The binder covered a patch on a Knr4/Smi1-like domain-containing protein, made of a glutamate-rich helix, the hydrophobic loop that follows it, and several charged side chains nearby. The binder was a nanobody of 121 residues, and a script chose its swaps. Every structure here was computed, so all statements about binding are predictions rather than measurements.

Target: MEDVIEKLRELNEPVPVPLELPEEELLVEIEEELLIGIPAEFREFLLLVSDVVYGRLEPVTVTDPHSHTYLPEVAATAWDLGVPRELIPLCEDDGSYYCVAEDGEVVLWADGDLTDESWDSVWVWARDVWLES

Starting nanobody: QVQLQESGGGVVGPGGSLRLACAFSGRPDSVRVQAWFRQTPGEERDFVAAISFLAQSKSYGDFVEGRFTITRDNAKNTVNLQMNFLKPEDTADYYCAARFKDNSGKSEVYWGQGTQVTVSS

Numbering runs sequentially along each chain and follows no antibody scheme. At the start, the target's Leu35 lay among the binder's Val33 and Ala35 in CDR1, Phe37 and Phe47 in the framework, and Ala97, Arg99 and Val109 in CDR3. Around them, the binder's Ser57, Tyr60 and Lys101 made polar contacts with the target's Glu86, Glu102 and Asp80, respectively. Each variant was made from the working design, the best so far, and compared with it. Swaps were always in the binder, and the residues they touched belonged to the target.

The first variant combined Arg99Ser and Ser104Asp in CDR3. Arg99 had packed on Leu35 and hydrogen-bonded to the backbone of Glu33, while lying close to the target's Arg85; Ser104 had no stable contact. The modelled interface improved, and this became the working design. Ser99 kept only the Leu35 contact, and Asp104 stayed clear of the target. Relieving repulsion between two arginines may have been worth more than the lost hydrogen bond, although neither swap was tried alone.

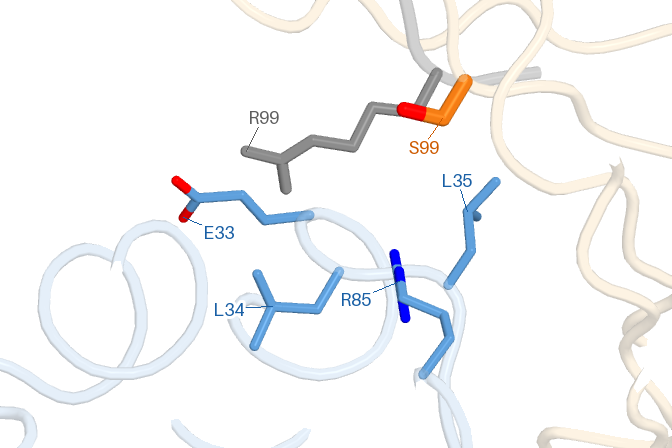
Arg99Ser near the target's Glu33, Leu34, Leu35 and Arg85, with the old side chain gray, the new one orange and target residues blue. Here and below, any dashes link polar atoms that lie close in one sampled model; a bond that most other predictions lack is treated as absent in the text.

Val31Ile in CDR1 and Phe53Ala in CDR2 changed two residues with no lasting hold on the target. The modelled interaction stayed about the same, and the working design stood. Neither new residue made steady contact, which suggested that even an aromatic ring was dispensable when it had no partner.

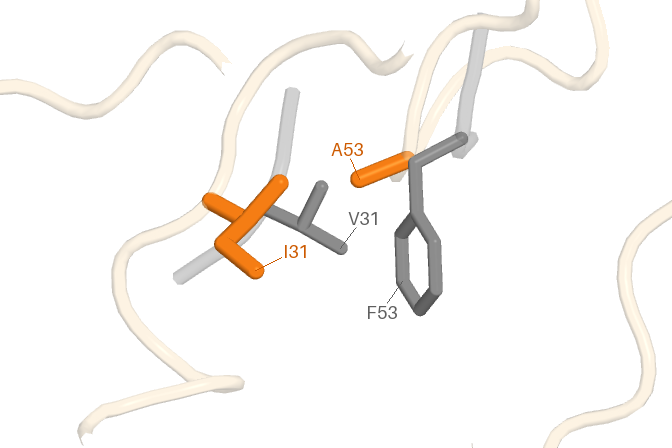
Val31Ile and Phe53Ala, with no target residue near enough to draw.

Next came Ser57Val in CDR2 with Ser99Asn. Ser57 had hydrogen-bonded to Glu86, and Ser99 had rested on Leu35. This variant was expected to be a much weaker binder. It could not be placed reliably on the target, so there were no contacts to interpret. Valine lacks a hydroxyl to offer a carboxylate, and asparagine is a poor partner for leucine; either could have mattered.

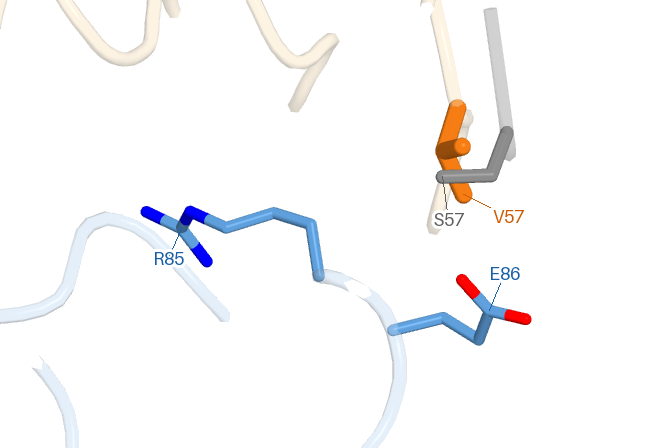
Ser57Val beside the target's Arg85 and Glu86.

Ser52Glu and Ser59Gly in CDR2 were tried with Ala97Ser. Ser52 had leaned on Arg85, Ser59 had brushed Glu86 and Glu102, and Ala97 had packed on Leu35. The modelled interface deteriorated. Glu52 lay against Arg85 without forming a salt bridge, Gly59 only grazed Glu102, and Ser97 hardly reached Leu35. New contacts elsewhere, from the binder's Glu44 to Glu25 and its Asp62 to the backbone of Ala40, did not compensate. One plausible cost was putting a polar group where a methyl had met the leucine.

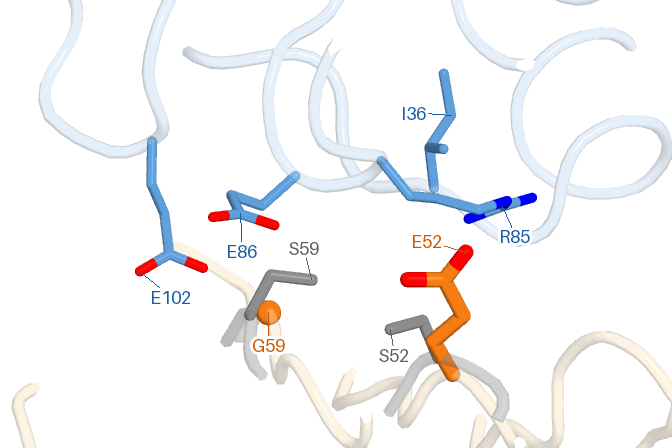
Ser52Glu and Ser59Gly with the target's Ile36, Arg85, Glu86 and Glu102.

Ser52Arg and Ser99Gly replaced the serines that touched Arg85 and Leu35, respectively. The modelled interaction became far weaker, and the nanobody took a different pose. There Arg52 formed salt bridges with Glu13 and Glu58, packed on Val53 and hydrogen-bonded to the backbone of Gly55, while Gly99 skimmed Pro14. A positive charge facing Arg85 may have disfavored the original site, and the new salt bridges did not make up for leaving it.

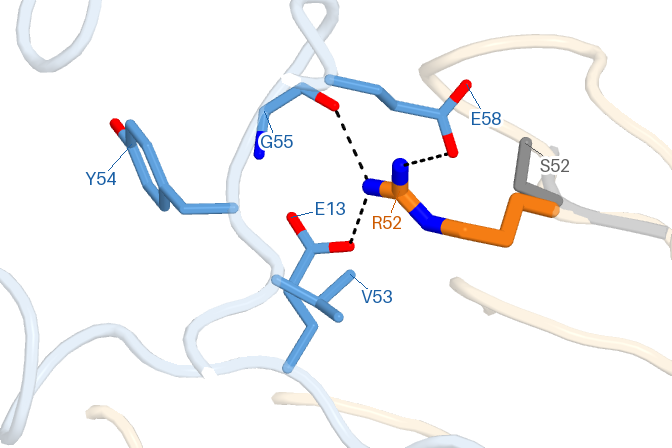
Ser52Arg, with the old binder laid onto the new pose, among the target's Glu13, Val53, Tyr54, Gly55 and Glu58.

Another variant joined Val33Leu, Ser99Gly and Lys101Asn. Val33 had touched both Leu35 and Arg85, Ser99 had met Leu35, and Lys101 had formed a salt bridge with Asp80. Much weaker binding was predicted, and no dependable pose emerged. Asparagine could not preserve the charge pair, but the two changes beside Leu35 might have contributed as much.

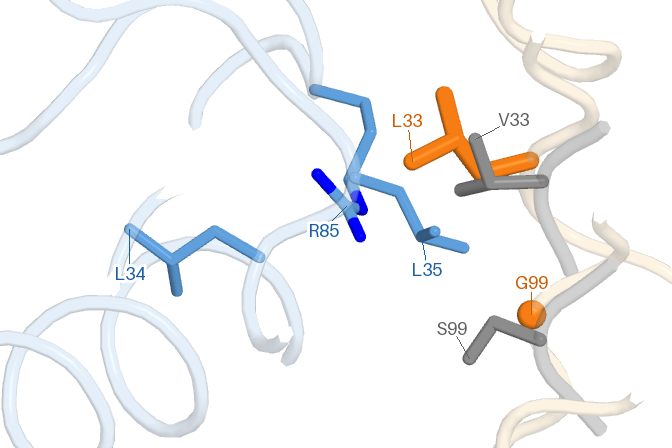
Val33Leu and Ser99Gly near the target's Leu34, Leu35 and Arg85.

Arg32Ser in CDR1 was paired with Ser52Asp. Arg32 had no persistent partner, whereas Ser52 had packed on Arg85. The modelled interaction got stronger, and both swaps entered the working design. Ser32 made no steady contact and Asp52 touched Arg85 only lightly, so direct contacts did not explain the gain. Both swaps made the binder less positive, which may have suited the neighborhood of Arg85.

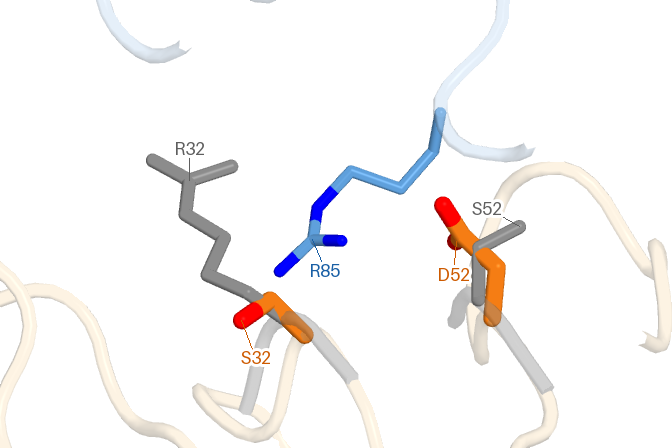
Ser52Asp and Arg32Ser, with the target's Arg85.

Pro28Thr and Val31Ile in CDR1, with Phe100Val in CDR3, altered three residues that had no regular contact with the target. The modelled interface was essentially unchanged, and the swaps were not kept. The replacements also stayed off the target, so these positions appeared fairly tolerant.

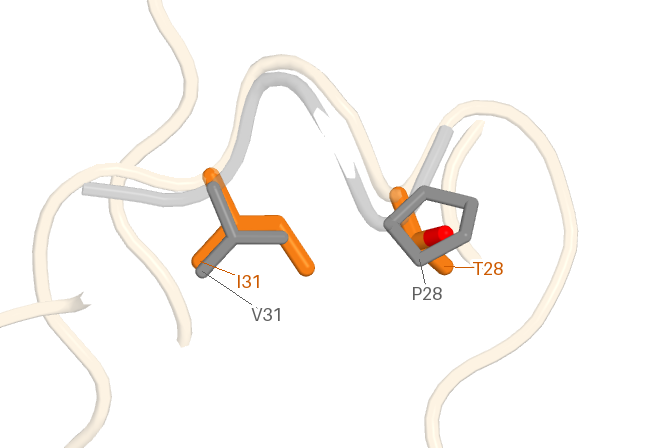
Pro28Thr and Val31Ile, with no target residue within drawing range.

Val33Leu returned, this time with Ala50Ile in CDR2. Val33 had spanned Leu35 and Arg85, and Ala50 had just reached Leu35. The modelled interface deteriorated sharply. Ile50 now packed on Leu35, while Leu33 kept only Arg85. The two larger side chains may have competed for limited room, with one displacing the other from the target's leucine.

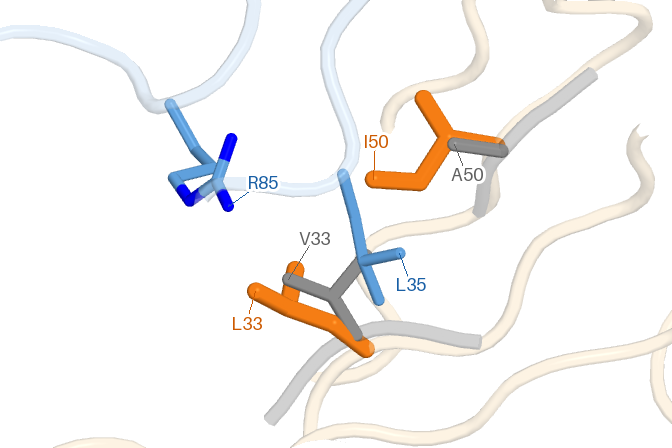
Val33Leu and Ala50Ile beside the target's Leu35 and Arg85.

Asp52Leu came with Ala98Thr in CDR3. The old residues had lightly touched Arg85 and Leu35, respectively. The result was expected to be a far weaker binder. Leu52 packed on Arg85, but the binder's Val33 lost its own contact there, and Thr98 remained at the fringe of Leu35. Exchanging a negative charge for hydrocarbon next to an arginine was a likely cost, despite the closer packing.

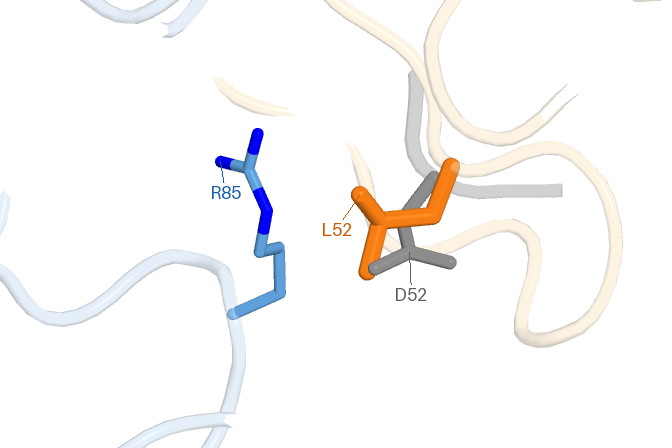
Asp52Leu next to the target's Arg85.

Ala35Val, Asp52Glu and Ala97Leu enlarged three side chains. Both alanines had packed on the target's Leu35, and Asp52 had grazed Arg85. The modelled interaction weakened greatly, leaving no trustworthy pose. An earlier variant with Glu52 had still been placed at this site, so crowding at the two alanines seemed the likelier cause.

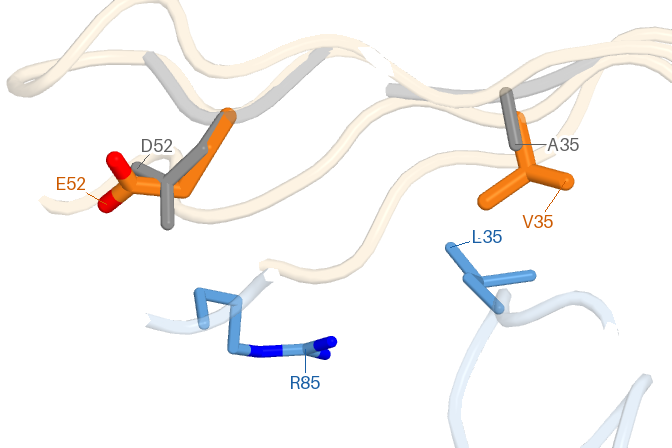
Asp52Glu and Ala35Val, laid onto the earlier design's pose, with the target's Leu35 and Arg85.

Ser57Leu and Ser59Asn in CDR2 accompanied Val109Thr in CDR3. Ser57 had hydrogen-bonded to Glu86, Ser59 had brushed Glu102, and Val109 had packed on Leu35. The modelled interface became much worse. Leu57 and Asn59 both lay against Glu86 without hydrogen-bonding to it, and Thr109 still met Leu35. As with Val57, losing the hydroxyl may have hurt, and threonine also brought polarity to a hydrophobic contact.

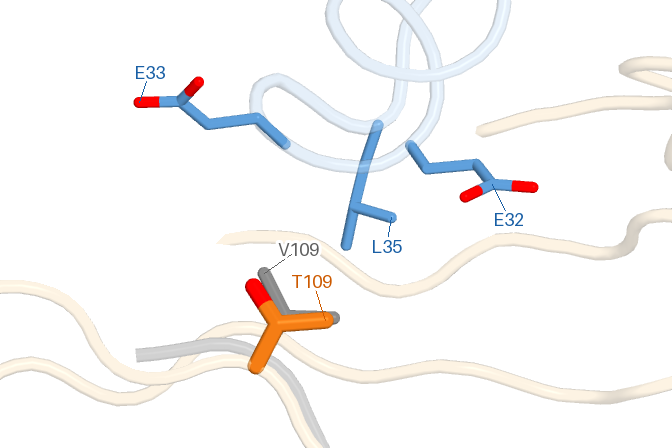
Val109Thr near the target's Glu32, Glu33 and Leu35.

Asp52Phe, Ala98Tyr and Val109Phe introduced three aromatic rings. Asp52 had skimmed Arg85, Ala98 had skimmed Leu35, and Val109 had sat firmly against that leucine. This variant was expected to bind much more weakly, and its pose shifted. Phe52 spread over Ile36, Arg85 and Glu86, Phe109 packed on Leu35, and Tyr98 hardly touched it. The added bulk probably pushed the binder out of its earlier fit, and the negative charge near Arg85 was gone too.

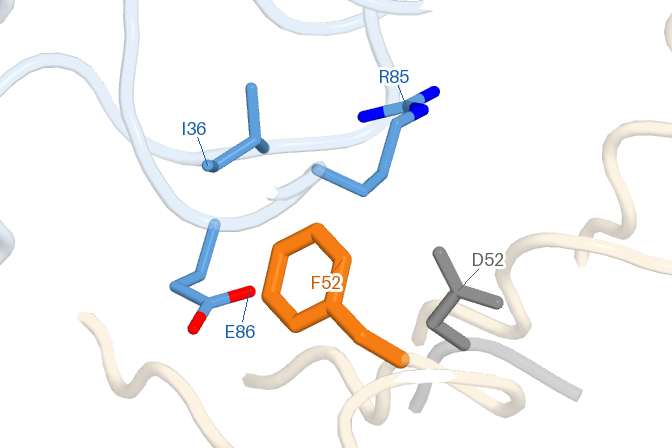
Asp52Phe with the target's Ile36, Arg85 and Glu86.

Ala97Trp and Ala98Phe changed neighbors in CDR3, the first packed on Leu35 and the second only at its edge. The modelled interaction was much weaker, and the binder found no convincing placement. A tryptophan probably could not fit where a methyl group had met the leucine, though the phenylalanine may have shared the blame.

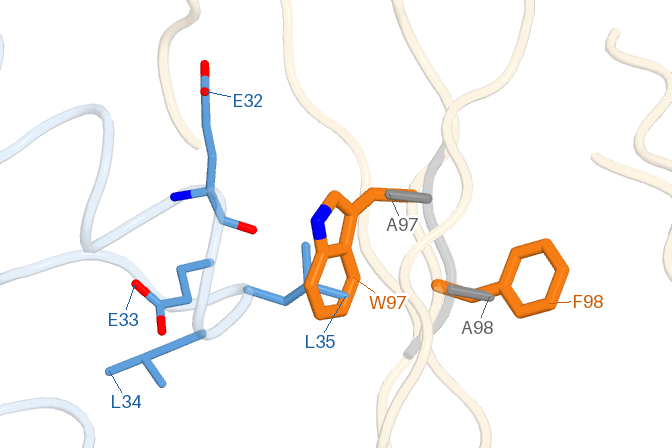
Ala97Trp and Ala98Phe, laid onto the earlier design's pose, by the target's Glu32, Glu33, Leu34 and Leu35.

Ala35Leu, Ser99Thr and Lys101Asp were then combined. Ala35 had packed on the target's Leu35, Ser99 by now only brushed it, and Lys101 had paired with Asp80. The modelled interface deteriorated severely, with no reliable pose. Charge reversal would have set the binder's Asp101 against the target's Asp80, and the larger residue at binder position 35 may have added crowding.

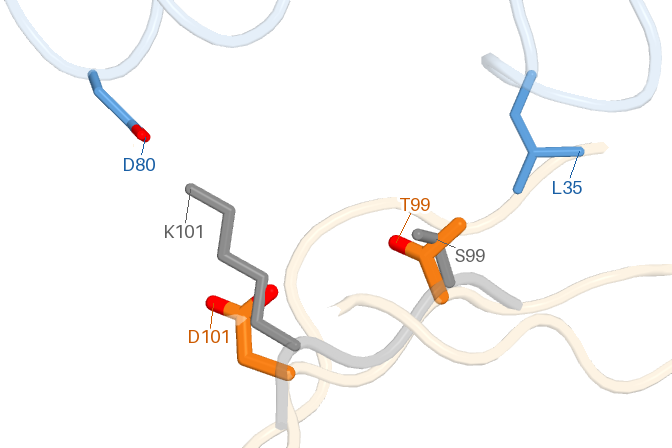
Ser99Thr and Lys101Asp, laid onto the earlier design's pose, with the target's Leu35 and Asp80.

Ala35Ile, Ala97Phe and Ser99Thr all concerned the target's Leu35, which the alanines had packed against and the serine had grazed. A far weaker binder was predicted, again without a credible pose. Here the binder's Lys101 was intact, which pointed to overfilling around the leucine as enough to disrupt the complex.

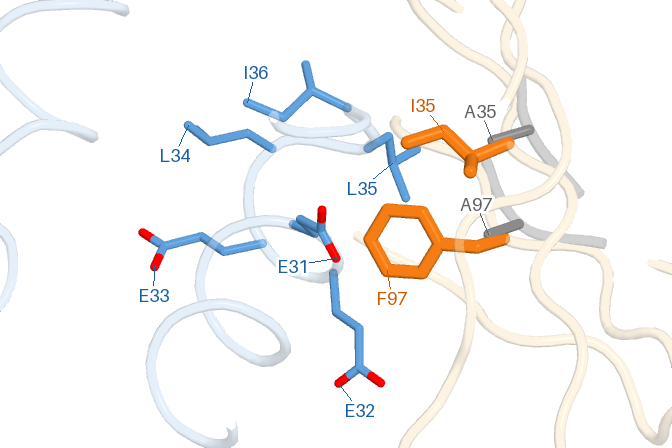
Ala97Phe and Ala35Ile, laid onto the earlier design's pose, along the target's Glu31 to Ile36.

Ser30Gly in CDR1 and Gln56Gly in CDR2 were tried with Ser99Met. The first two residues had no stable contacts, and Ser99 had made slight contact with Leu35. The modelled interface improved, making this the working design. Met99 packed on both Leu34 and Leu35, while the glycines stayed off the target. A flexible, uncharged side chain plausibly reached the leucines without the repulsion arginine had brought, although the glycines could have helped through loop shape.

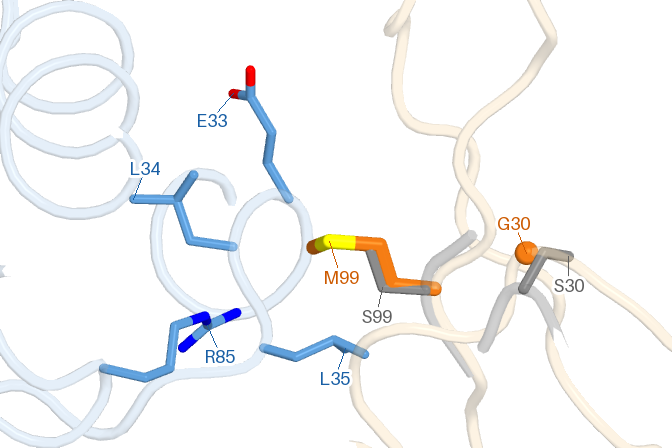
Ser99Met and Ser30Gly, with the target's Glu33, Leu34, Leu35 and Arg85.

Val33Ala and Val109Ala came with Lys58Arg in CDR2. Both valines had packed on Leu35, Val33 also on Arg85, and Lys58 had brushed Glu86. The modelled interaction got weaker, so the working design remained. Ala33 kept only Arg85, Ala109 still met Leu35, and Arg58 grazed Glu102. The binder's Phe47 also lost Leu35, suggesting that the smaller side chains loosened the packing around it.

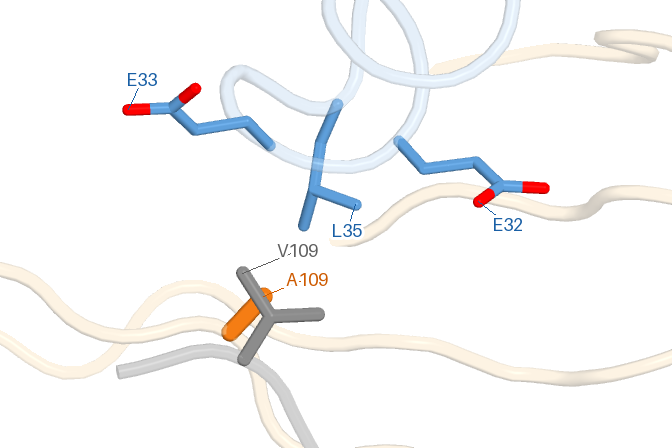
Val109Ala near the target's Glu32, Glu33 and Leu35.

The best design overall therefore carried Ser30Gly, Arg32Ser, Ser52Asp, Gln56Gly, Arg99Met (by way of serine) and Ser104Asp. Its interface was modelled with confidence, and it was expected to be a much stronger binder than the starting nanobody.

Final nanobody: QVQLQESGGGVVGPGGSLRLACAFSGRPDGVSVQAWFRQTPGEERDFVAAIDFLAGSKSYGDFVEGRFTITRDNAKNTVNLQMNFLKPEDTADYYCAAMFKDNDGKSEVYWGQGTQVTVSS

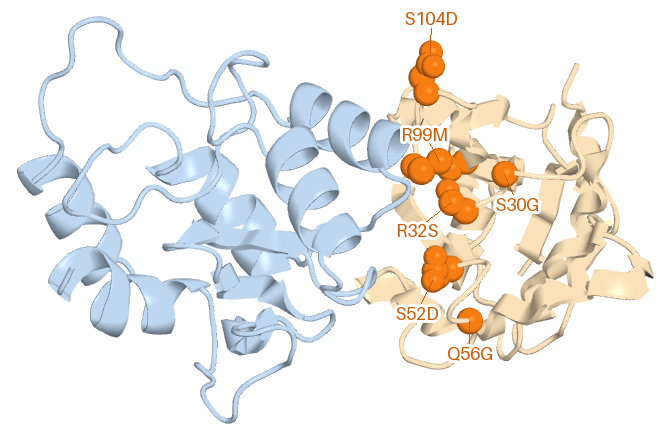
The whole final complex, with the target pale blue, the binder pale orange and side chains that differ from the start as orange spheres.

Taken together, the predictions favored a snug hydrophobic enclosure for the target's Leu35. On the binder, that meant alanines at 35 and 97, valines at 33 and 109, and flexible Met99 reaching on to Leu34, supported by the framework's Phe37, Phe47 and Trp111, which were never varied. At the rim, they favored short, acidic Asp52 near the target's Arg85, Ser57 hydrogen-bonding to Glu86 and Lys101 pairing with Asp80, while Tyr60 kept its backbone hydrogen bond to Glu102.

The predictions disfavored variants that enlarged the binder's alanines at 35, 50, 97 or 98, resized Val33, put a positive or bulky residue at 52, or gave up the hydroxyl at 57 or the positive charge at 101. Because the swaps came in groups, each of these preferences was an inference, but the pattern favored fit and matched charge over added bulk.